# Designing a minibinder against BofC

A tryptophan on a target helix offers its broad ring as the landmark of this site on BofC, a protein from Bacillus subtilis. A strand edge and the target's N-terminal segment supply the rest of the binding surface.

Target sequence: AEVEHYEPLQVHVQLEKVYLDGDVSIEHKHEKVFSMDDFWAAYAGWTLVEQKKGYVLFRKQMDDISPLSKVNGYIGVSDNGVISTFHGRPEPASEPIQSFFQIDLERLESHMQKNLLKGIPFRTKAEFEDVIEHMKTYSG

Starting binder: MRFNLPVSEAQRQNKAFKAAAKVYFQLIRKFPDLSEDEAYEMAKRFARRQGASDDFFEMMFEMYSDNIAAEVAEIRRRLRRRRRRR

The binder's opening loop pairs with that strand edge, its first helix lies against target Trp40, and its third helix reaches target Tyr6 and Lys53. This design is our current lead, and all substitutions are in the binder. Structures and effects alike are computed, not measured, and rest on a model's assessment of the interface.

## Trial 1

Assume Phe56→Val/Met63→Phe is introduced. Is binding predicted to drop?

Prediction: Yes, sharply.

In the current lead, binder Phe56 rests on target Trp40, while binder Met63 fits among target Leu9, Gln51 and Lys53. The variant cannot be placed reliably. A rigid ring may fit poorly where flexible methionine sits, but the two substitutions cannot be judged separately.

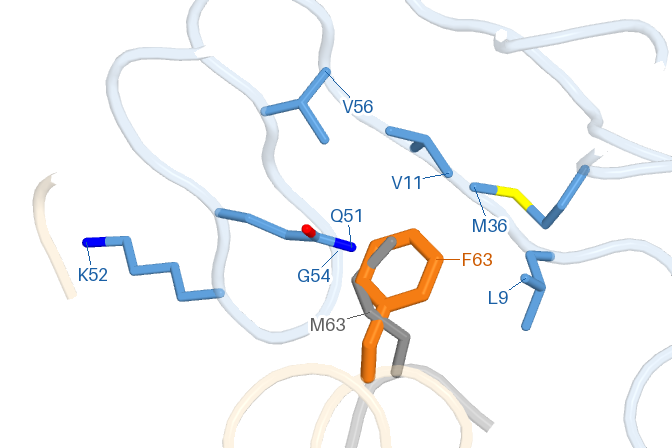
Met63→Phe, with the old side chain gray, the new one orange, and target residues including Leu9, Met36 and Gln51 blue. Only one of the repeated predictions is pictured each time, with dashes for its possible hydrogen bonds; the text goes by what most predictions agree on, which may be fewer bonds.

## Trial 2

Could you tell me whether Leu5→Ile/Asn67→Tyr loses or gains affinity?

Prediction: It is expected to lose a great deal.

Binder Leu5 holds target Leu48 through packing and a backbone hydrogen bond, and binder Asn67 bonds to the backbone of target Val3 and Glu7. The substitutions add branching near the backbone and a bulky ring, but the resulting complex is too uncertain to show what goes amiss.

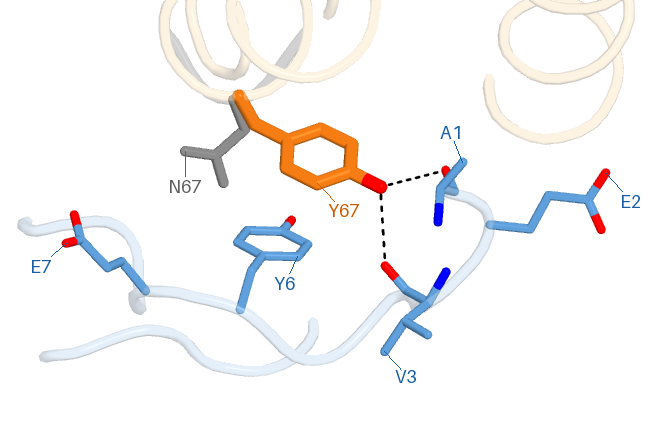
Asn67→Tyr beside target Val3, Tyr6 and Glu7.

## Trial 3

Tell me, does Leu5→Ile/Arg48→Lys/Asn67→Phe affect binding?

Prediction: It seems to, as modelled binding weakens greatly.

Binder Arg48, on the second helix, has no consistent target partner. Phenylalanine at binder position 67 cannot make asparagine's side-chain hydrogen bonds. That may contribute, though no dependable structure emerges to check it against.

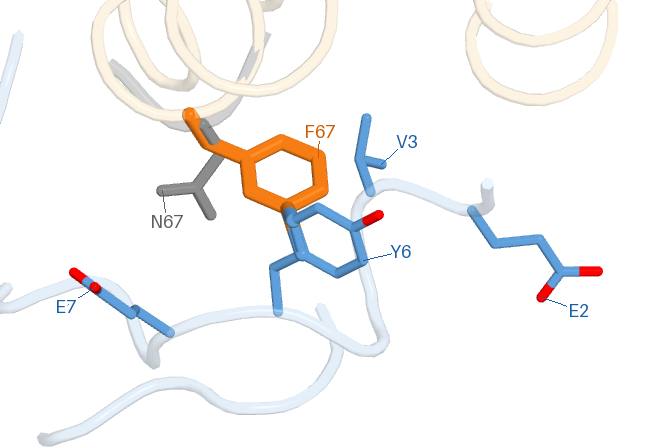
Asn67→Phe with target Glu2, Val3, Tyr6 and Glu7.

## Trial 4

Does Gln11→Val/Tyr64→Ile/Asp66→Glu strengthen the binder's hold?

Prediction: No, computed binding gets weaker.

Binder Val11 still meets target Trp40. However, binder Tyr64 spans target Val3, Glu4, Leu9 and Met36, whereas isoleucine reaches only Leu9. Binder Glu66 keeps aspartate's charge yet loses the salt bridge to target Lys53. Either loss could explain the decline.

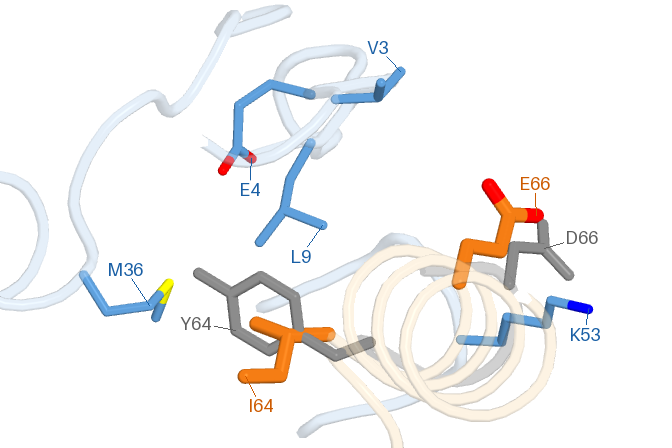
Tyr64→Ile/Asp66→Glu with target Val3, Leu9, Met36 and Lys53.

## Trial 5

Suppose we introduce Glu62→Ala/Asn67→Lys. Should binding drop?

Prediction: Yes, it is predicted to fall steeply.

Binder Glu62 lies against target Lys53, and binder Asn67 against target Val3 and Tyr6. Removing an acid and adding a base may make this helix less welcome near the target's lysine, although the variant's placement is unresolved.

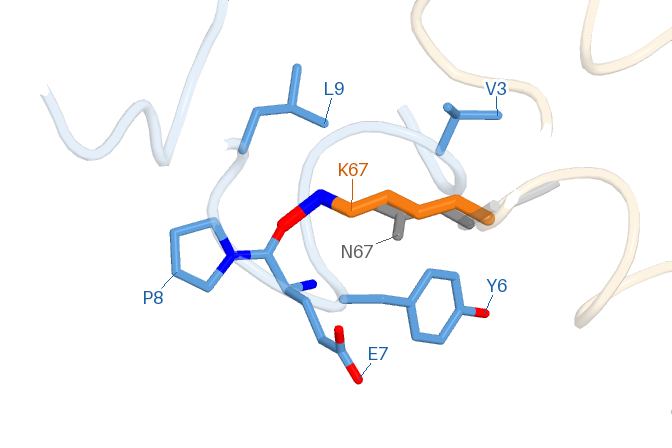
Asn67→Lys near target Tyr6, Glu7 and Leu9.

## Trial 6

Would you say Arg2→Leu/Phe3→Ile/Phe25→Lys loses or gains affinity?

Prediction: It loses heavily in the modelling.

Binder Arg2 forms a salt bridge with target Glu50, binder Phe3 covers target Leu48, Val49 and Gln51, and binder Phe25 touches target Glu2 and Val3. No trustworthy complex results, perhaps because the strand edge loses a charge partner and an aromatic cover together.

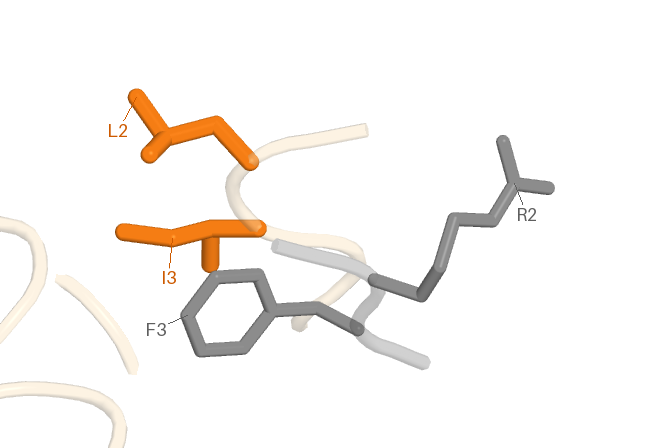
Arg2→Leu/Phe3→Ile, with the old binder overlaid on the new pose.

## Trial 7

Does Asn4→Trp/Gln11→Glu make a difference to binding?

Prediction: Apparently so, with far weaker binding expected.

Binder Asn4 only grazes target Thr47 and Leu48, while binder Gln11 leans on target Trp40. The new acid might be repelled by target Asp37, or the large ring might disturb the binder's loop. The geometry is too doubtful to decide.

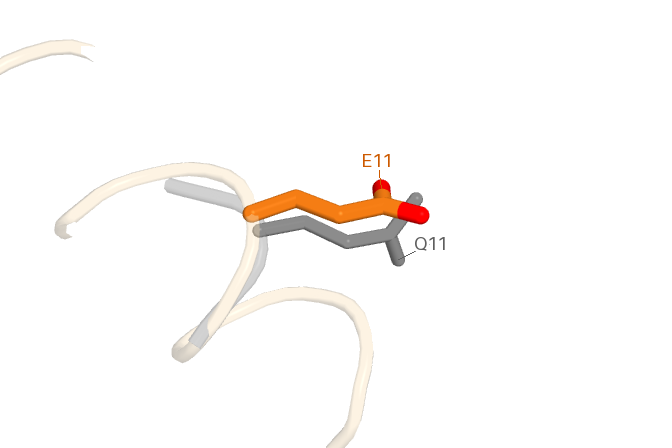
Gln11→Glu, with the old binder superimposed on the new pose.

## Trial 8

Does Met59→Ala/Asn67→Tyr/Glu71→Asp tighten the binder's grip?

Prediction: Yes, predicted binding is much stronger, and this becomes the current lead.

Binder Tyr67 trades asparagine's hydrogen bonds for packing across target Tyr6, Glu7 and Leu9. Binder Ala59 gives up target Lys52 but stays against target Gln51, now bonding to it through the backbone. Binder Asp71 keeps the hydrogen bond to target Tyr6 and, being shorter, no longer sits close to the like charge of target Glu2.

Tyrosine at binder position 67 also appears in trial 2, so its value probably depends on the substitutions around it.

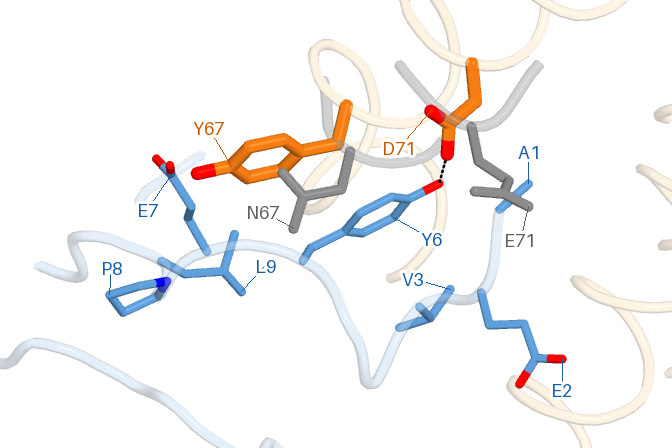
Asn67→Tyr/Glu71→Asp with target Glu2, Tyr6, Glu7 and Leu9.

## Trial 9

Assume Ser8→Glu/Met60→Gln is added. Is binding expected to drop?

Prediction: Yes, it is predicted to drop.

Binder Glu8 gains a hydrogen bond to the backbone of target Gly45, where serine has no steady partner. Binder Gln60 bonds to target Gln51 but gives up methionine's packing on target Met36. Polar groups must shed water to pair, so the new bonds may not repay the lost hydrophobic contact.

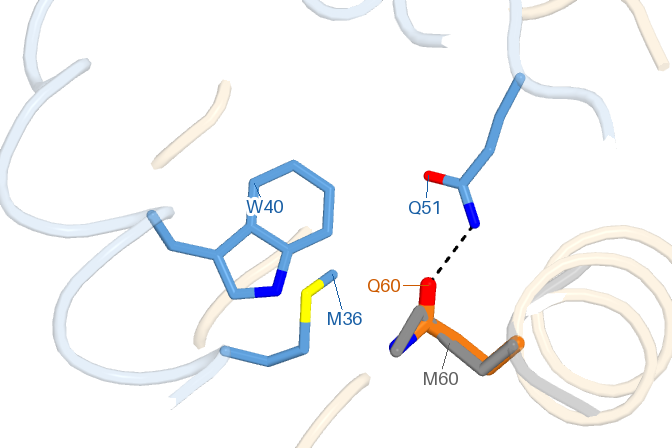
Met60→Gln among target Met36, Trp40 and Gln51.

## Trial 10

Could you say whether Lys22→Arg/Ser53→Thr loses or gains affinity against the current lead?

Prediction: A large loss is computed.

Binder Lys22 touches target Glu2, and binder Ser53 sits in a loop without lasting target contact. Both changes are conservative, yet the variant finds no convincing position on the target. The contacts do not explain this.

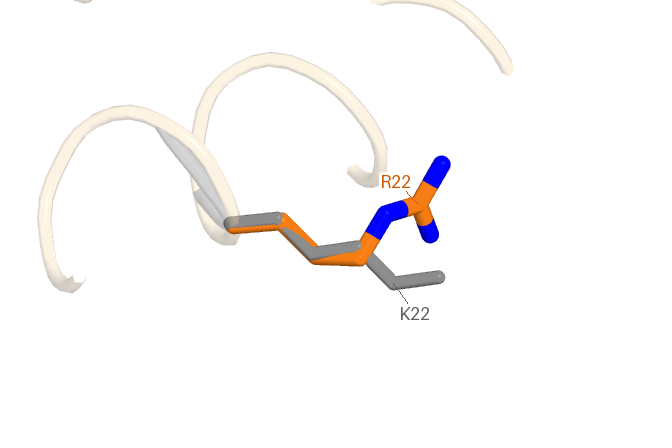
Lys22→Arg, with the old binder laid over the new pose.

## Trial 11

Tell me, does Ala59→Leu/Tyr67→Ile alter binding?

Prediction: It seems to, with modelled binding much weaker.

Binder Ala59 sits against target Gln51, and binder Tyr67 spreads over target Tyr6, Glu7 and Leu9. Isoleucine probably cannot cover that patch, and leucine may hinder the close approach to the strand. Without a reliable structure, both remain inferences.

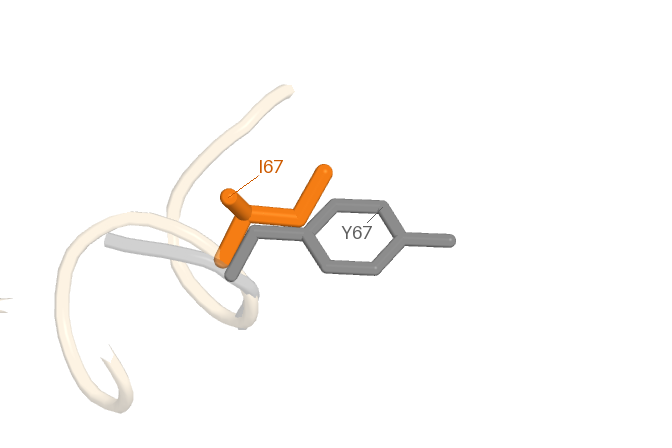
Tyr67→Ile, with the old binder aligned onto the new pose.

## Trial 12

Does Val7→Tyr/Ile68→Val strengthen binding?

Prediction: No, it is expected to become far weaker.

Binder Val7 nestles among target Trp40, Tyr43, Trp46, Thr47 and Phe58, while binder Ile68 merely brushes target Tyr6. Tyrosine plausibly overfills the largely aromatic pocket, though the variant's arrangement is uncertain.

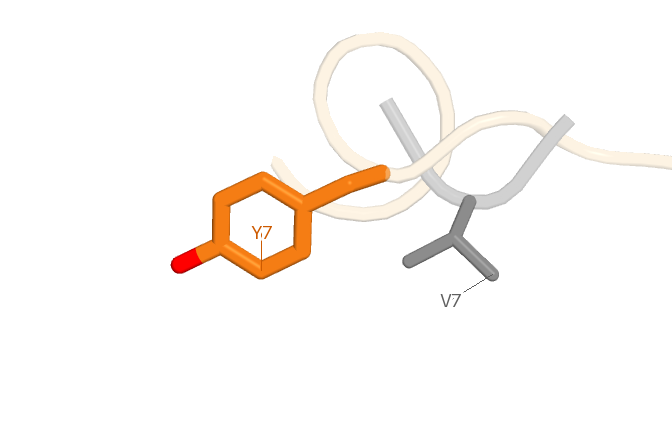
Val7→Tyr, with the old binder overlaid on the new pose.

## Trial 13

Suppose Leu5→Ile/Pro6→Ser/Asn14→Asp is introduced. Does binding drop?

Prediction: No, it is predicted to rise slightly, making this the current lead.

Binder Ile5 preserves the contacts with target Leu48, and binder Ser6, like proline, only skims the surface. Binder Asp14 exchanges a hydrogen bond to target Asp37 for one to target Trp40, while binder Gln11 gains one to the backbone of target Asp37. Repulsion between the two aspartates may limit the benefit.

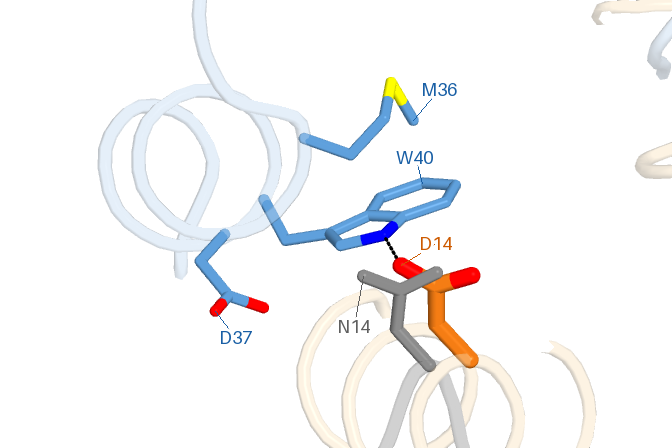
Asn14→Asp beside target Met36, Asp37 and Trp40.

## Trial 14

Would you tell me whether Ser8→Glu/Met60→Gln/Arg83→Ala loses or gains affinity?

Prediction: Neither, as computed affinity stays about level, and the current lead stands.

Binder Glu8 again bonds to target Gly45 and now also touches target Ala44. Binder Gln60 swaps packing on target Met36 and Trp40 for a bond to target Gln51. Binder position 83 has no regular partner either way. Together with trial 9, this suggests the polar pair breaks even at best.

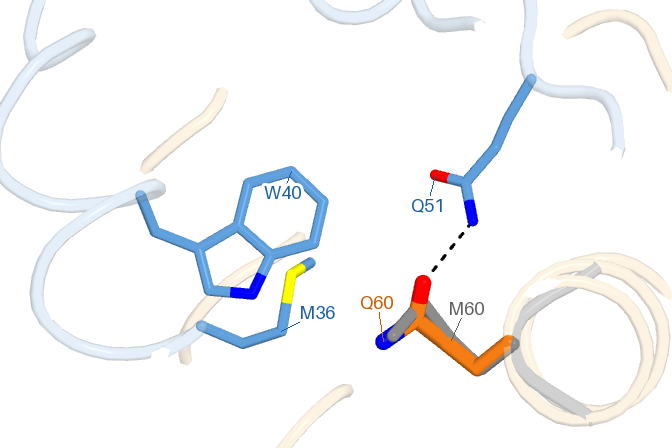
Met60→Gln with target Met36, Trp40 and Gln51.

## Trial 15

Does Phe25→Val/Phe56→Leu affect how the binder binds?

Prediction: It seems to, as modelled binding improves, and this becomes the current lead.

Binder position 25 leaves target Ala1 and only grazes target Tyr6, while binder position 56 lets go of target Trp40. Around target Asp37, binder Gln11 gains a hydrogen bond, binder Asp14 no longer sits unfavorably close, and binder Lys18 loses its salt bridge. The smaller side chains may help indirectly, by letting the first helix settle differently.

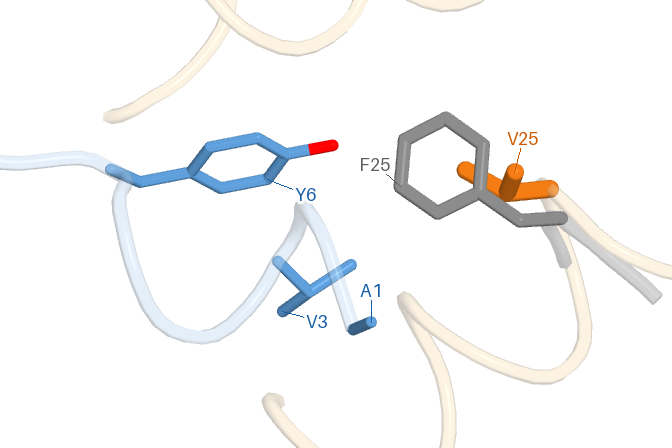
Phe25→Val near target Ala1, Val3 and Tyr6.

## Trial 16

Does Tyr67→Glu/Asp71→Glu strengthen the hold on the target?

Prediction: No, predicted binding is far weaker.

Binder Tyr67 by now combines its broad packing with hydrogen bonds to the backbone of target Glu7 and Pro8, whereas glutamate touches only target Tyr6. Binder Glu71 loses the bond to that tyrosine and meets target Ala1 instead. Losing ring coverage while adding charge beside an acidic segment is a likely cause.

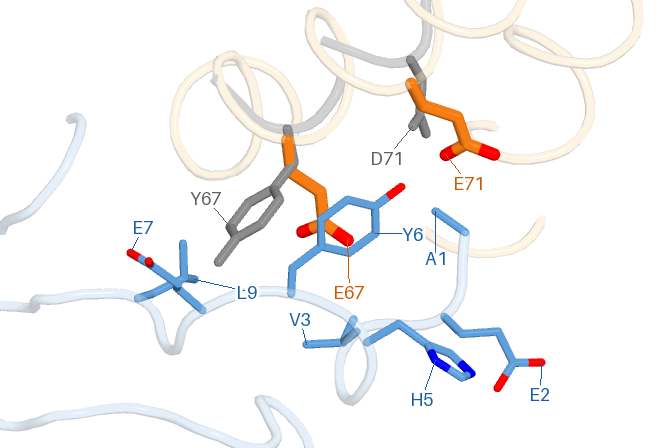
Tyr67→Glu/Asp71→Glu with target Glu2, Tyr6, Glu7 and Leu9.

## What does this target want from a binder?

The best design carries the substitutions of trials 8, 13 and 15, and is predicted to bind far better than the start.

Final binder: MRFNISVSEAQRQDKAFKAAAKVYVQLIRKFPDLSEDEAYEMAKRFARRQGASDDLFEAMFEMYSDYIAADVAEIRRRLRRRRRRR

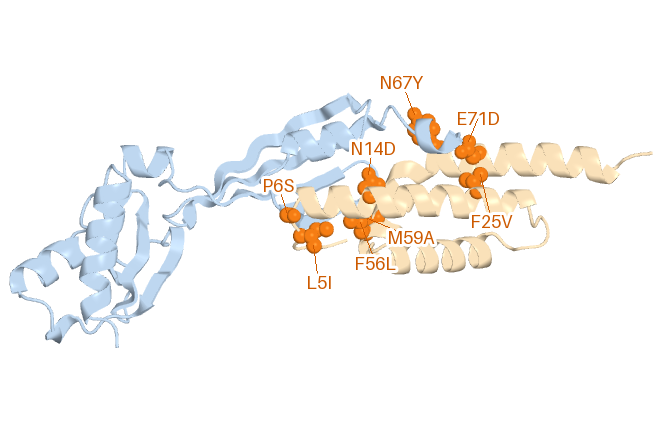
The whole final complex, with the target pale blue, the binder pale orange, and side chains that differ from the start as orange spheres.

Along the target's strand edge, the predictions favor backbone pairing supported by binder Arg2, aromatic Phe3 and an aliphatic residue at position 5. Around target Trp40, they favor compact binder Val7 in the pocket, hydrophobic binder Met60, and hydrogen bonds from binder Gln11 and Asp14.

On the binder's third helix, they favor small Ala59 against target Gln51 and broad tyrosines at positions 64 and 67 over target Tyr6 and Leu9. Short aspartates suit binder positions 66 and 71, facing target Lys53 and Tyr6 respectively. Binder positions 25 and 56 need not be aromatic.

The predictions disfavor variants that enlarge binder Val7, replace either of those tyrosines, or strip binder Arg2 and Phe3, and they show no reward for those trading binder Met60's packing for hydrogen bonds. Because every trial combines substitutions, these preferences belong to combinations and may shift with their surroundings.